# Reading a Nanobody Interface on a Bacterial Acylphosphatase

One lysine gives this site its character. It sits on a helix of the target with greasy side chains around it, so a binder has to satisfy a positive charge and an oily surface at once. The target is a bacterial acylphosphatase, a small enzyme that cleaves acyl phosphates. The binder is a nanobody, numbered sequentially along the chain.

Every structure and binding call below is computed; none has been measured.

Target sequence: MTIATKITVHGKVQGVFYRASAQKKAQDLGIVGWIQNLVEGTVEIFAQGSEAALIEFKAWCIEGPPQAKVSDLTSHEAETNPSLTSFQILNG

Starting nanobody: DVQLVESGGGVVQPGGSLRLSCVASGYTVSLLLIGWYRQAPGKEREKVAHIIPTGRISYADSAKGRFTISRDESKNTVYLQMNSLRPEDTAAYYCRAFNFDNDKIYWGQGTLVTVSS

This is the structural model for those sequences.
């Protein structure tokens, strides 16, 4: 069953290769969606895949790459978008 | 709320072994992302190992081959078996959990491990 979640990641999460690392992890898990930096210093993610894959992805998100310092993570269920076929970094 | 209580720290010689325990209460341990972090004096806290609800385990490079994380659901407990201990493993070891139901992170109070001759 495919589900979607929207995740917001707080902390030292910009300028630490978070988005590139998250993209690789999402690709490894078969997750589609997108990731972007927000102006307030957070990272916003839309992730769509199996429930098991999203558990794995969220577990990665709370850690991040070595230079990241994640202080908080929030998420909520989102409506699936069947047109998504890859996991993209947005230049937003 | 999840509560985490660590035990099993102590002083050991290089090459020795210790088993750390983290007893969770308030939530079923098999539904948590749960594992171990450590902080040596003057250094940043770093991940050692964790296990997720699916059973998949992740180790830091410094722990691979020497440390083993395990989960005993009947005791709601997570263990870190530490073998071939080195002076650089000296640190405070903390249990950390993430609860997927409420997106909260919980920390234990820590247990001290000292590796010295």
């Amino acid at each position: 069953m495919t589900i979607a979640t929207k995740i917001t990641v707080h902390g030292k999460v910009q300028g630490v290769f978070y988005r590139a690392s998250a993209q690789k992890k999402a690709q490894d898990l078969g997750i589609v969606g997108w990731i972007q930096n927000l102006v307030e210093g957070t990272v916003e993610i839309f992730a769509q895949g199996s429930e098991a894959a999203l558990i794995e992805f969220k577990a990665w998100c709370i850690e991040g790459p070595p230079q990241a310092k994640v202080s908080d993570l929030t998420s909520h269920e989102a409506e699936t978008n069947p047109s998504l076929t890859s996991f993209q970094i947005l230049n937003g | 709320d999840v509560q985490l209580v660590e035990s099993g720290g102590g002083v050991v010689q290089p090459g020795g072994s210790l088993r750390l325990s983290c007893v969770a209460s308030g939530y079923t341990v098999s539904l948590l992302l749960i594992g171990w972090y450590r902080q040596a004096p003057g250094k940043e806290r770093e991940k050692v190992a964790h296990i997720i609800p699916t059973g998949r385990i992740s180790y830091a490079d410094s722990a691979k081959g020497r440390f083993t994380i395990s989960r005993d659901e009947s005791k709601n407990t997570v263990y870190l078996q530490m073998n071939s201990l080195r002076p650089e493993d000296t640190a405070a070891y903390y249990c950390r959990a993430f609860n997927f139901d409420n997106d909260k992170i919980y920390w234990g109070q820590g247990t001290l491990v000292t590796v010295s001759s």

The lysine is target K58. Its helix also presents I55, A59 and I62, plus the acids E56 and E63. Beside it lie a strand, L73 to S75, and a loop lysine, K69. In the starting model, the nanobody covers this surface with its three CDR loops and part of its framework.

Each mutant is compared with the reference, the best design so far. Try to guess each result before reading it.

## 1. F98M with I105T

Both substitutions fall in CDR3. In the reference, binder F98 and binder I105 each pack against target I62.

The pair is predicted to be strongly unfavorable for binding, so the reference stays. The model finds no reliable placement for either new side chain. Threonine is smaller and more polar than isoleucine, and methionine lacks a ring, so a weaker grip on I62 is plausible. The two effects cannot be separated.

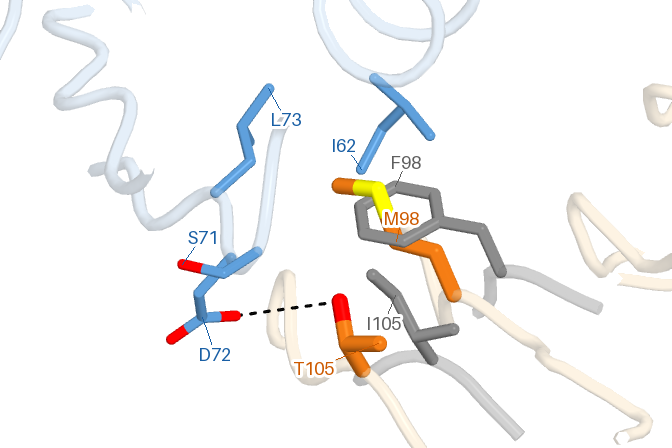
F98M and I105T near target residues I62, S71, D72 and L73, with the old side chains gray, the new ones orange and the target blue. Each close-up shows one of several predicted models, with close polar atoms joined by dashes; the text goes by what most predictions agree on, which may be fewer bonds.

## 2. L33I with R56H

Binder L33, in CDR1, packs on target A59. Binder R56, in CDR2, packs on target E56 and forms a salt bridge with it.

Flag on this pair: possible affinity loss, and a large one by prediction. The reference is kept. I33 still packs on A59 and adds I62, while H56 keeps touching E56 and swaps the salt bridge for a hydrogen bond. Elsewhere, K47 gains E63, F98 gains K58, and I105 loses I62. These contacts don't account for so large a drop, and neither substitution can be singled out.

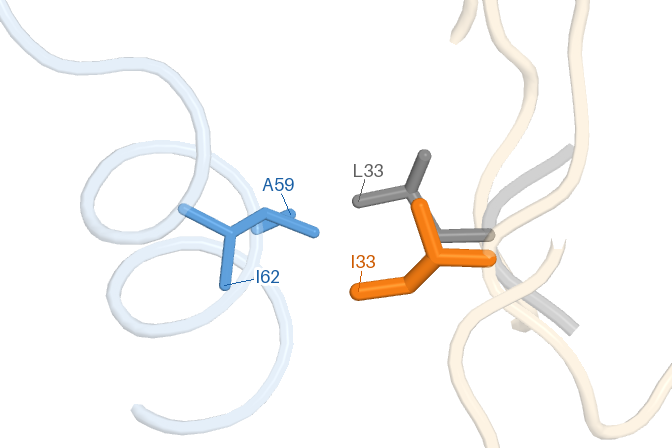
L33I beside target residues A59 and I62.

## 3. F100D

Binder F100, in CDR3, packs on target I55 and on target K58.

Scoring F100D suggests much poorer predicted binding to the target, and the reference is unchanged. D100 has no dependable position in the model. An acid might seem a fair partner for K58, but it is also small and charged, probably a poor replacement for a ring lying against I55.

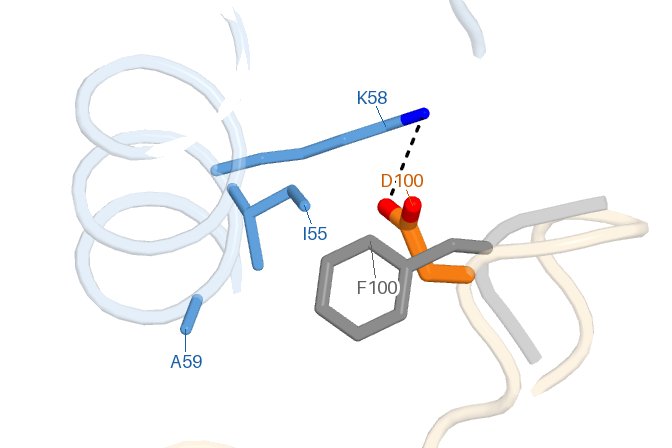
F100D with target residues I55, K58 and A59.

## 4. D103G

Binder D103, also in CDR3, is the busiest residue in the loop. It forms a salt bridge with target K58, packs on L73 and T74, and hydrogen-bonds to both the side chain and the backbone of S75.

D103G is predicted to be strongly unfavorable for binding; the reference stands. G103 keeps only a faint touch on target D72 and L73. Glycine has no side chain, so the charge and the hydrogen bonds go together, which likely explains the loss.

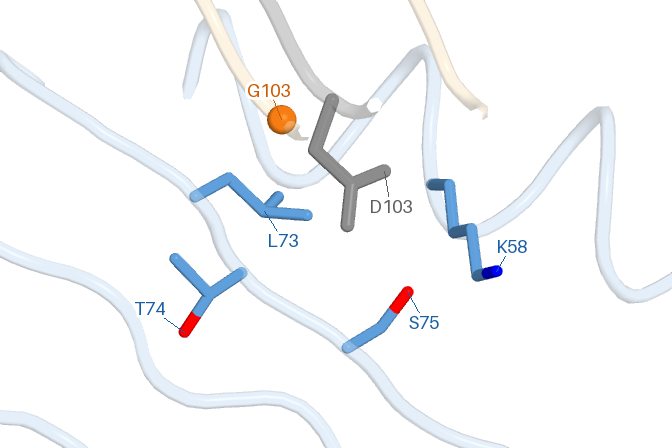
D103G with target residues K58, L73, T74 and S75.

## 5. L33T with I52L

Binder L33 packs on target A59 from CDR1. Binder I52, in CDR2, packs on target E56.

Flag on this pair: possible affinity loss, again predicted to be large. The reference does not move. Neither new side chain settles into a trustworthy pose. Threonine is shorter and more polar than leucine, which may suit A59 less well, but the I52L change could matter too.

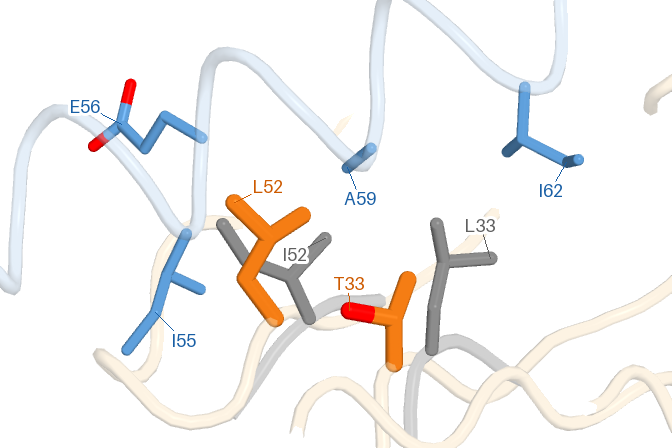
L33T and I52L near target residues I55, E56, A59 and I62.

## 6. F98K

Here binder F98 changes alone. Its contact in the reference is target I62.

Scoring F98K suggests much poorer predicted binding to the target, so F98 remains. The model gives K98 no clear placement. A charged, flexible chain is probably a bad match for greasy I62, and K58 nearby adds a like charge.

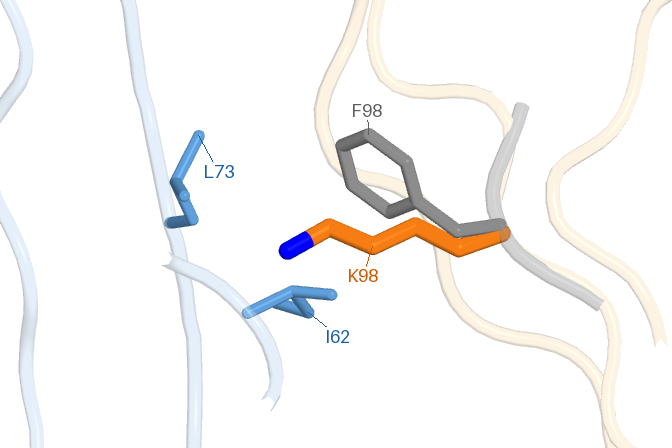
F98K laid onto the earlier design's pose, with target residues I62 and L73.

## 7. R56K

Binder R56 packs on target E56 and pairs with its charge from CDR2. Lysine keeps the positive charge on a different head group.

R56K is predicted to be favorable for binding, and it is carried forward: the reference now has K56. The new lysine makes the same packing contact and the same salt bridge with E56. The listed contacts therefore show why the swap is tolerated, but not why it helps.

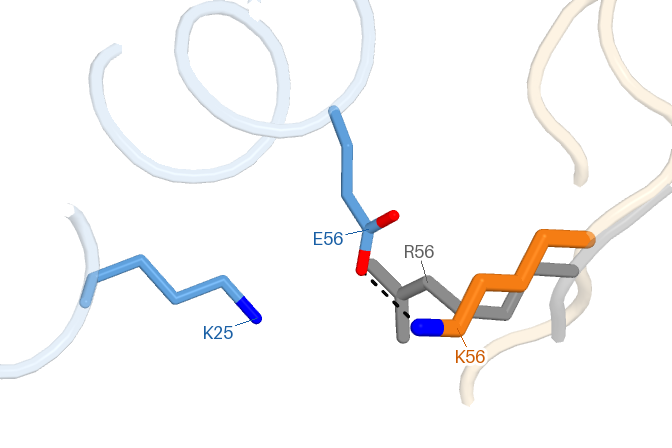
R56K with target residues K25 and E56.

## 8. F98E with D103N

Binder F98 packs on target I62. Binder D103 holds target K58 by a salt bridge, packs on L73 and T74, and hydrogen-bonds to S75.

Flag on this pair: possible affinity loss, predicted to be large. The reference is retained. Neither E98 nor N103 has a reliable pose. The pair puts a charge where a greasy ring was and removes the charge that faced K58. Either change could hurt, and this mutant can't say which does.

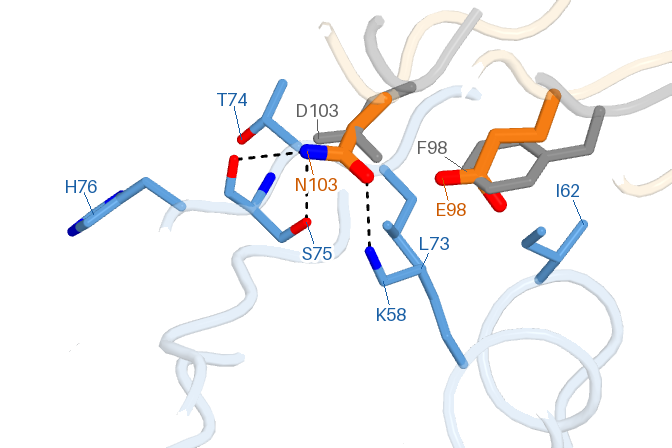
F98E and D103N among target residues K58, I62, L73, T74, S75 and H76.

## 9. L33P with F98Y

Binder L33 packs on target A59, and binder F98 on target I62. One substitution brings in a rigid proline; the other adds a hydroxyl to an aromatic ring.

Scoring this pair suggests much poorer predicted binding to the target, and the reference holds. Neither new residue is placed with confidence. Proline may disturb the CDR1 backbone, but the tyrosine can't be cleared or blamed from this mutant.

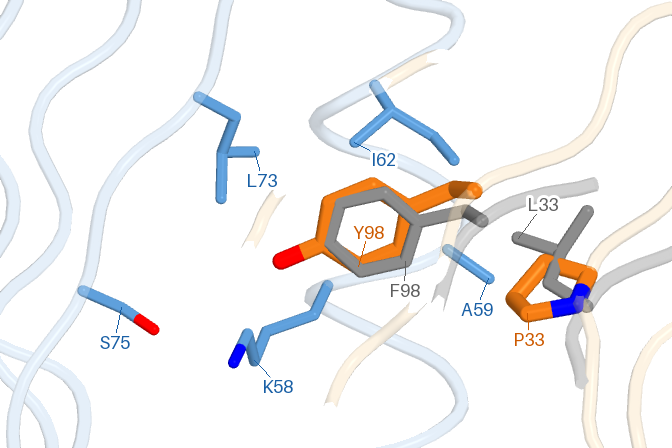
L33P and F98Y near target residues K58, A59, I62, L73 and S75.

## 10. K56S

The lysine gained at binder position 56 packs on target E56 and forms a salt bridge with it. Serine is short and uncharged.

K56S is predicted to be neutral for binding, so K56 stays in the reference. S56 makes a hydrogen bond to E56, and binder T54 gains one as well. These may make up for the lost salt bridge.

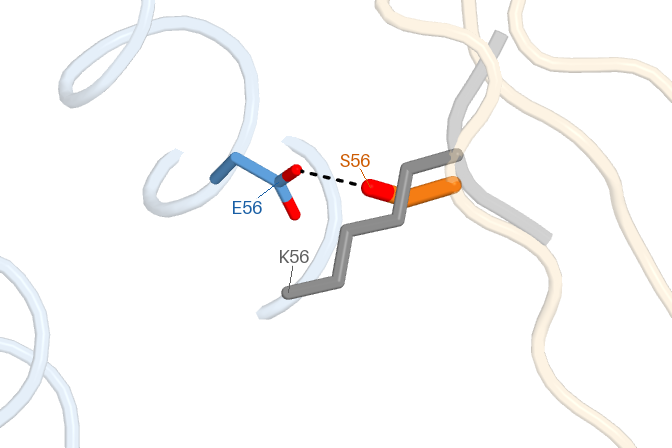
K56S with target residue E56.

## 11. D103S

Binder D103 still has its salt bridge to target K58, its packing on L73 and T74, and its hydrogen bonds to S75. Serine is small but can also hydrogen-bond.

Flag on D103S: possible affinity loss, predicted to be large. The aspartate is kept. S103 retains T74 and both hydrogen bonds to S75, but loses K58 and L73. The missing negative charge is the likeliest cause.

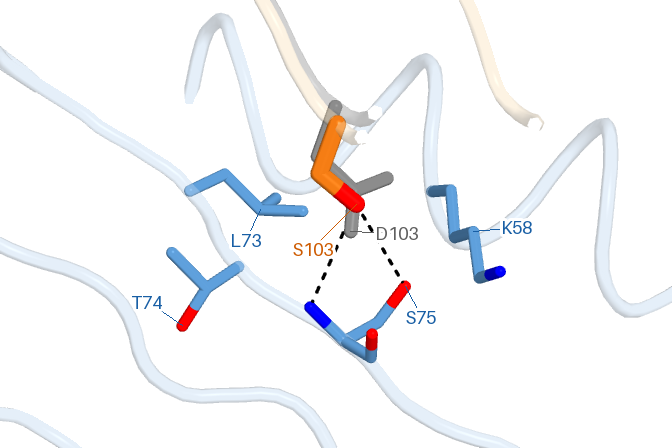
D103S with target residues K58, L73, T74 and S75.

## 12. D103I

The same aspartate, with the same contacts to target K58, L73, T74 and S75, now gives way to a bulky greasy residue.

Scoring D103I suggests much poorer predicted binding to the target; the reference is unchanged. I103 has no settled pose. Isoleucine can neither answer the charge on K58 nor hydrogen-bond through its side chain, which probably outweighs any greasy contact with L73.

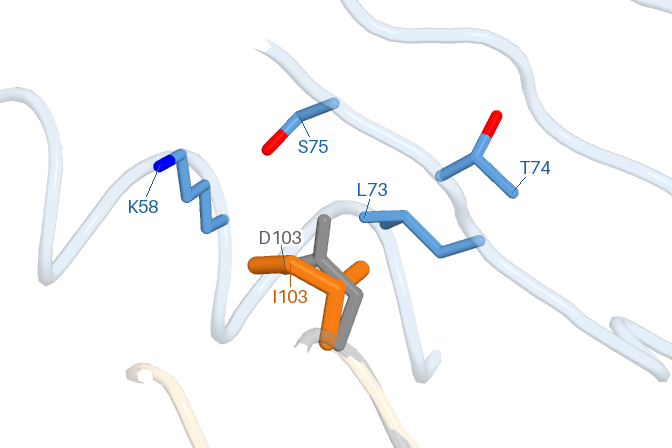
D103I with target residues K58, L73, T74 and S75.

## 13. V29K with I105S

Binder V29, in CDR1, has no steady contact with the target. Binder I105, in CDR3, packs on target I62.

The pair is predicted to be favorable for binding, and both substitutions are carried forward. Yet K29 finds no steady partner on the target, and S105 gives up I62. The contacts don't explain the gain, and the credit can't be divided between the two.

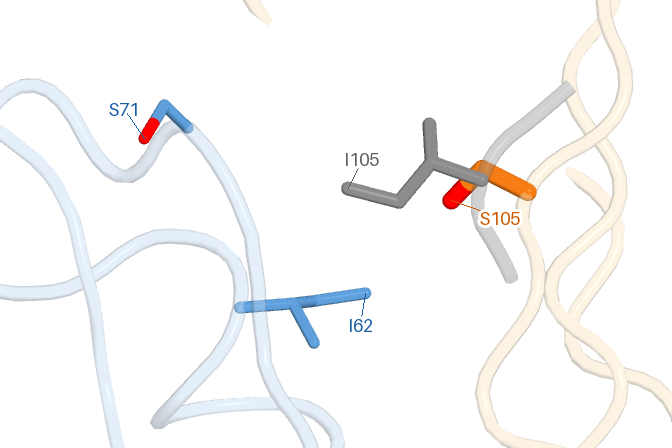
I105S with target residues I62 and S71.

## 14. F100Y

In the current reference, binder F100 packs on target I55, K58 and A59. Tyrosine keeps the ring and adds a hydroxyl.

Flag on F100Y: possible affinity gain, by prediction. Y100 joins the reference. It still packs on I55 and K58 and now hydrogen-bonds to the backbone of I55, while binder F98 picks up K58. Keeping the aromatic contact while adding a polar one is the likely benefit.

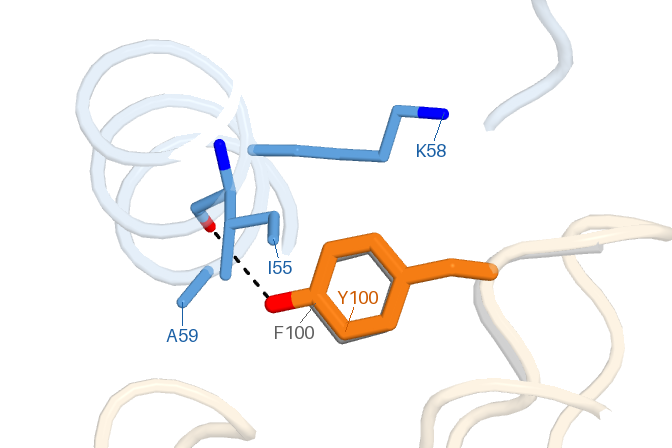
F100Y with target residues I55, K58 and A59.

## 15. L33V

Binder L33 packs on target A59. Valine is also greasy, but shorter.

Scoring L33V suggests poorer predicted binding to the target, though the drop is smaller than most of the losses above. L33 stays. V33 only grazes A59, and in CDR2, I52 loses I55 and T54 loses A52. The shorter side chain probably fills the space less well.

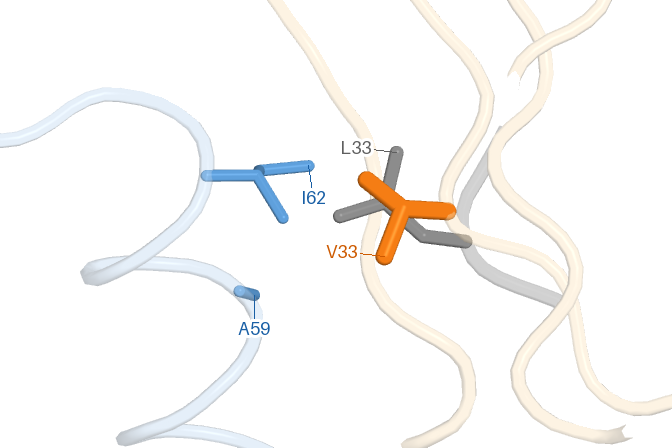
L33V with target residues A59 and I62.

## 16. F98W

Binder F98 now packs on both target K58 and target I62. Tryptophan is aromatic too, but larger.

F98W is predicted to be strongly unfavorable for binding, and F98 is kept. W98 holds I62 and reaches L73, but loses K58. Around it, I52 trades I55 for A59, E44 no longer packs on K69, and K47 lets go of E63. The extra bulk probably disturbs the neighboring contacts.

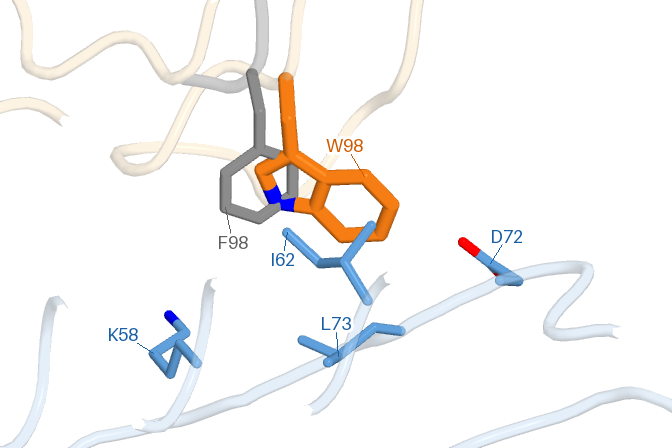
F98W with target residues K58, I62, D72 and L73.

## 17. Y100V

Binder Y100 packs on target I55 and K58 and hydrogen-bonds to the backbone of I55. Valine is greasy, without a ring or a hydroxyl.

Flag on Y100V: possible affinity loss, predicted to be large. Y100 remains. V100 has no steady contact with the target, and binder I52 loses I55 too. Valine is probably too small to replace the aromatic side chain.

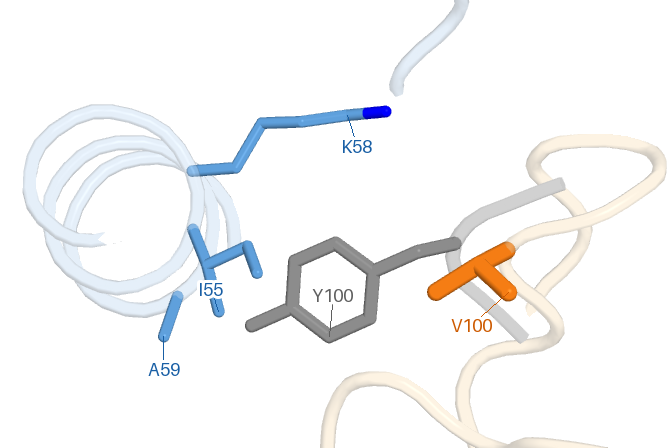
Y100V with target residues I55, K58 and A59.

## The final design

The best design carries V29K, R56K, F100Y and I105S, and is predicted to bind far better than the starting nanobody.

Final nanobody: DVQLVESGGGVVQPGGSLRLSCVASGYTKSLLLIGWYRQAPGKEREKVAHIIPTGKISYADSAKGRFTISRDESKNTVYLQMNSLRPEDTAAYYCRAFNYDNDKSYWGQGTLVTVSS

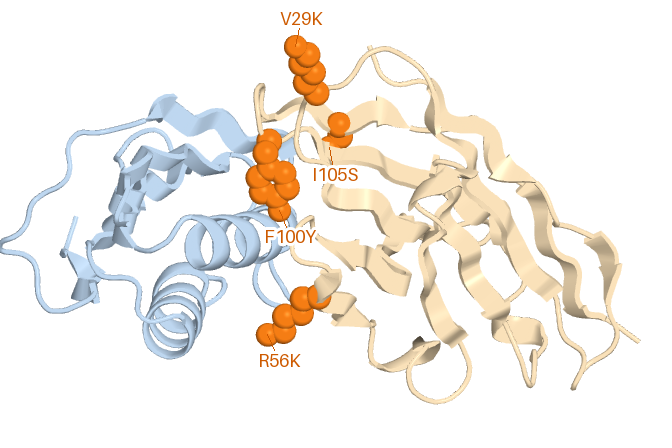
The whole final complex, with the target pale blue, the binder pale orange and the side chains that differ from the start shown as orange spheres.

## What this target wants from a binder

The predictions favor a CDR3 that meets the helix with both aromatic and acidic side chains. Binder position 103 wants an aspartate facing target K58: glycine, serine and isoleucine each cost a great deal alone, and serine did so even with its hydrogen bonds to S75 intact. Asparagine was tried only alongside another change.

Position 100 wants an aromatic ring over I55 and K58, with tyrosine favored over phenylalanine. Avoid aspartate or valine there. Position 98 favors phenylalanine against I62. Lysine and tryptophan each fail alone, while methionine, glutamate and tyrosine were seen only in losing pairs, so their own effects remain open.

In CDR1, position 33 favors leucine near A59. Valine alone is worse; isoleucine, threonine and proline appeared only in pairs that lost.

Position 56 is more forgiving. Lysine is favored over arginine, yet serine does about as well as lysine, so the salt bridge to E56 seems helpful at most. Position 105 may not need its greasy contact with I62, though the serine there arrived together with V29K.

Binder E44 and R96 form salt bridges with target K69 and E63 in the final model. Neither was varied, so keeping them is a sensible default rather than a tested lesson.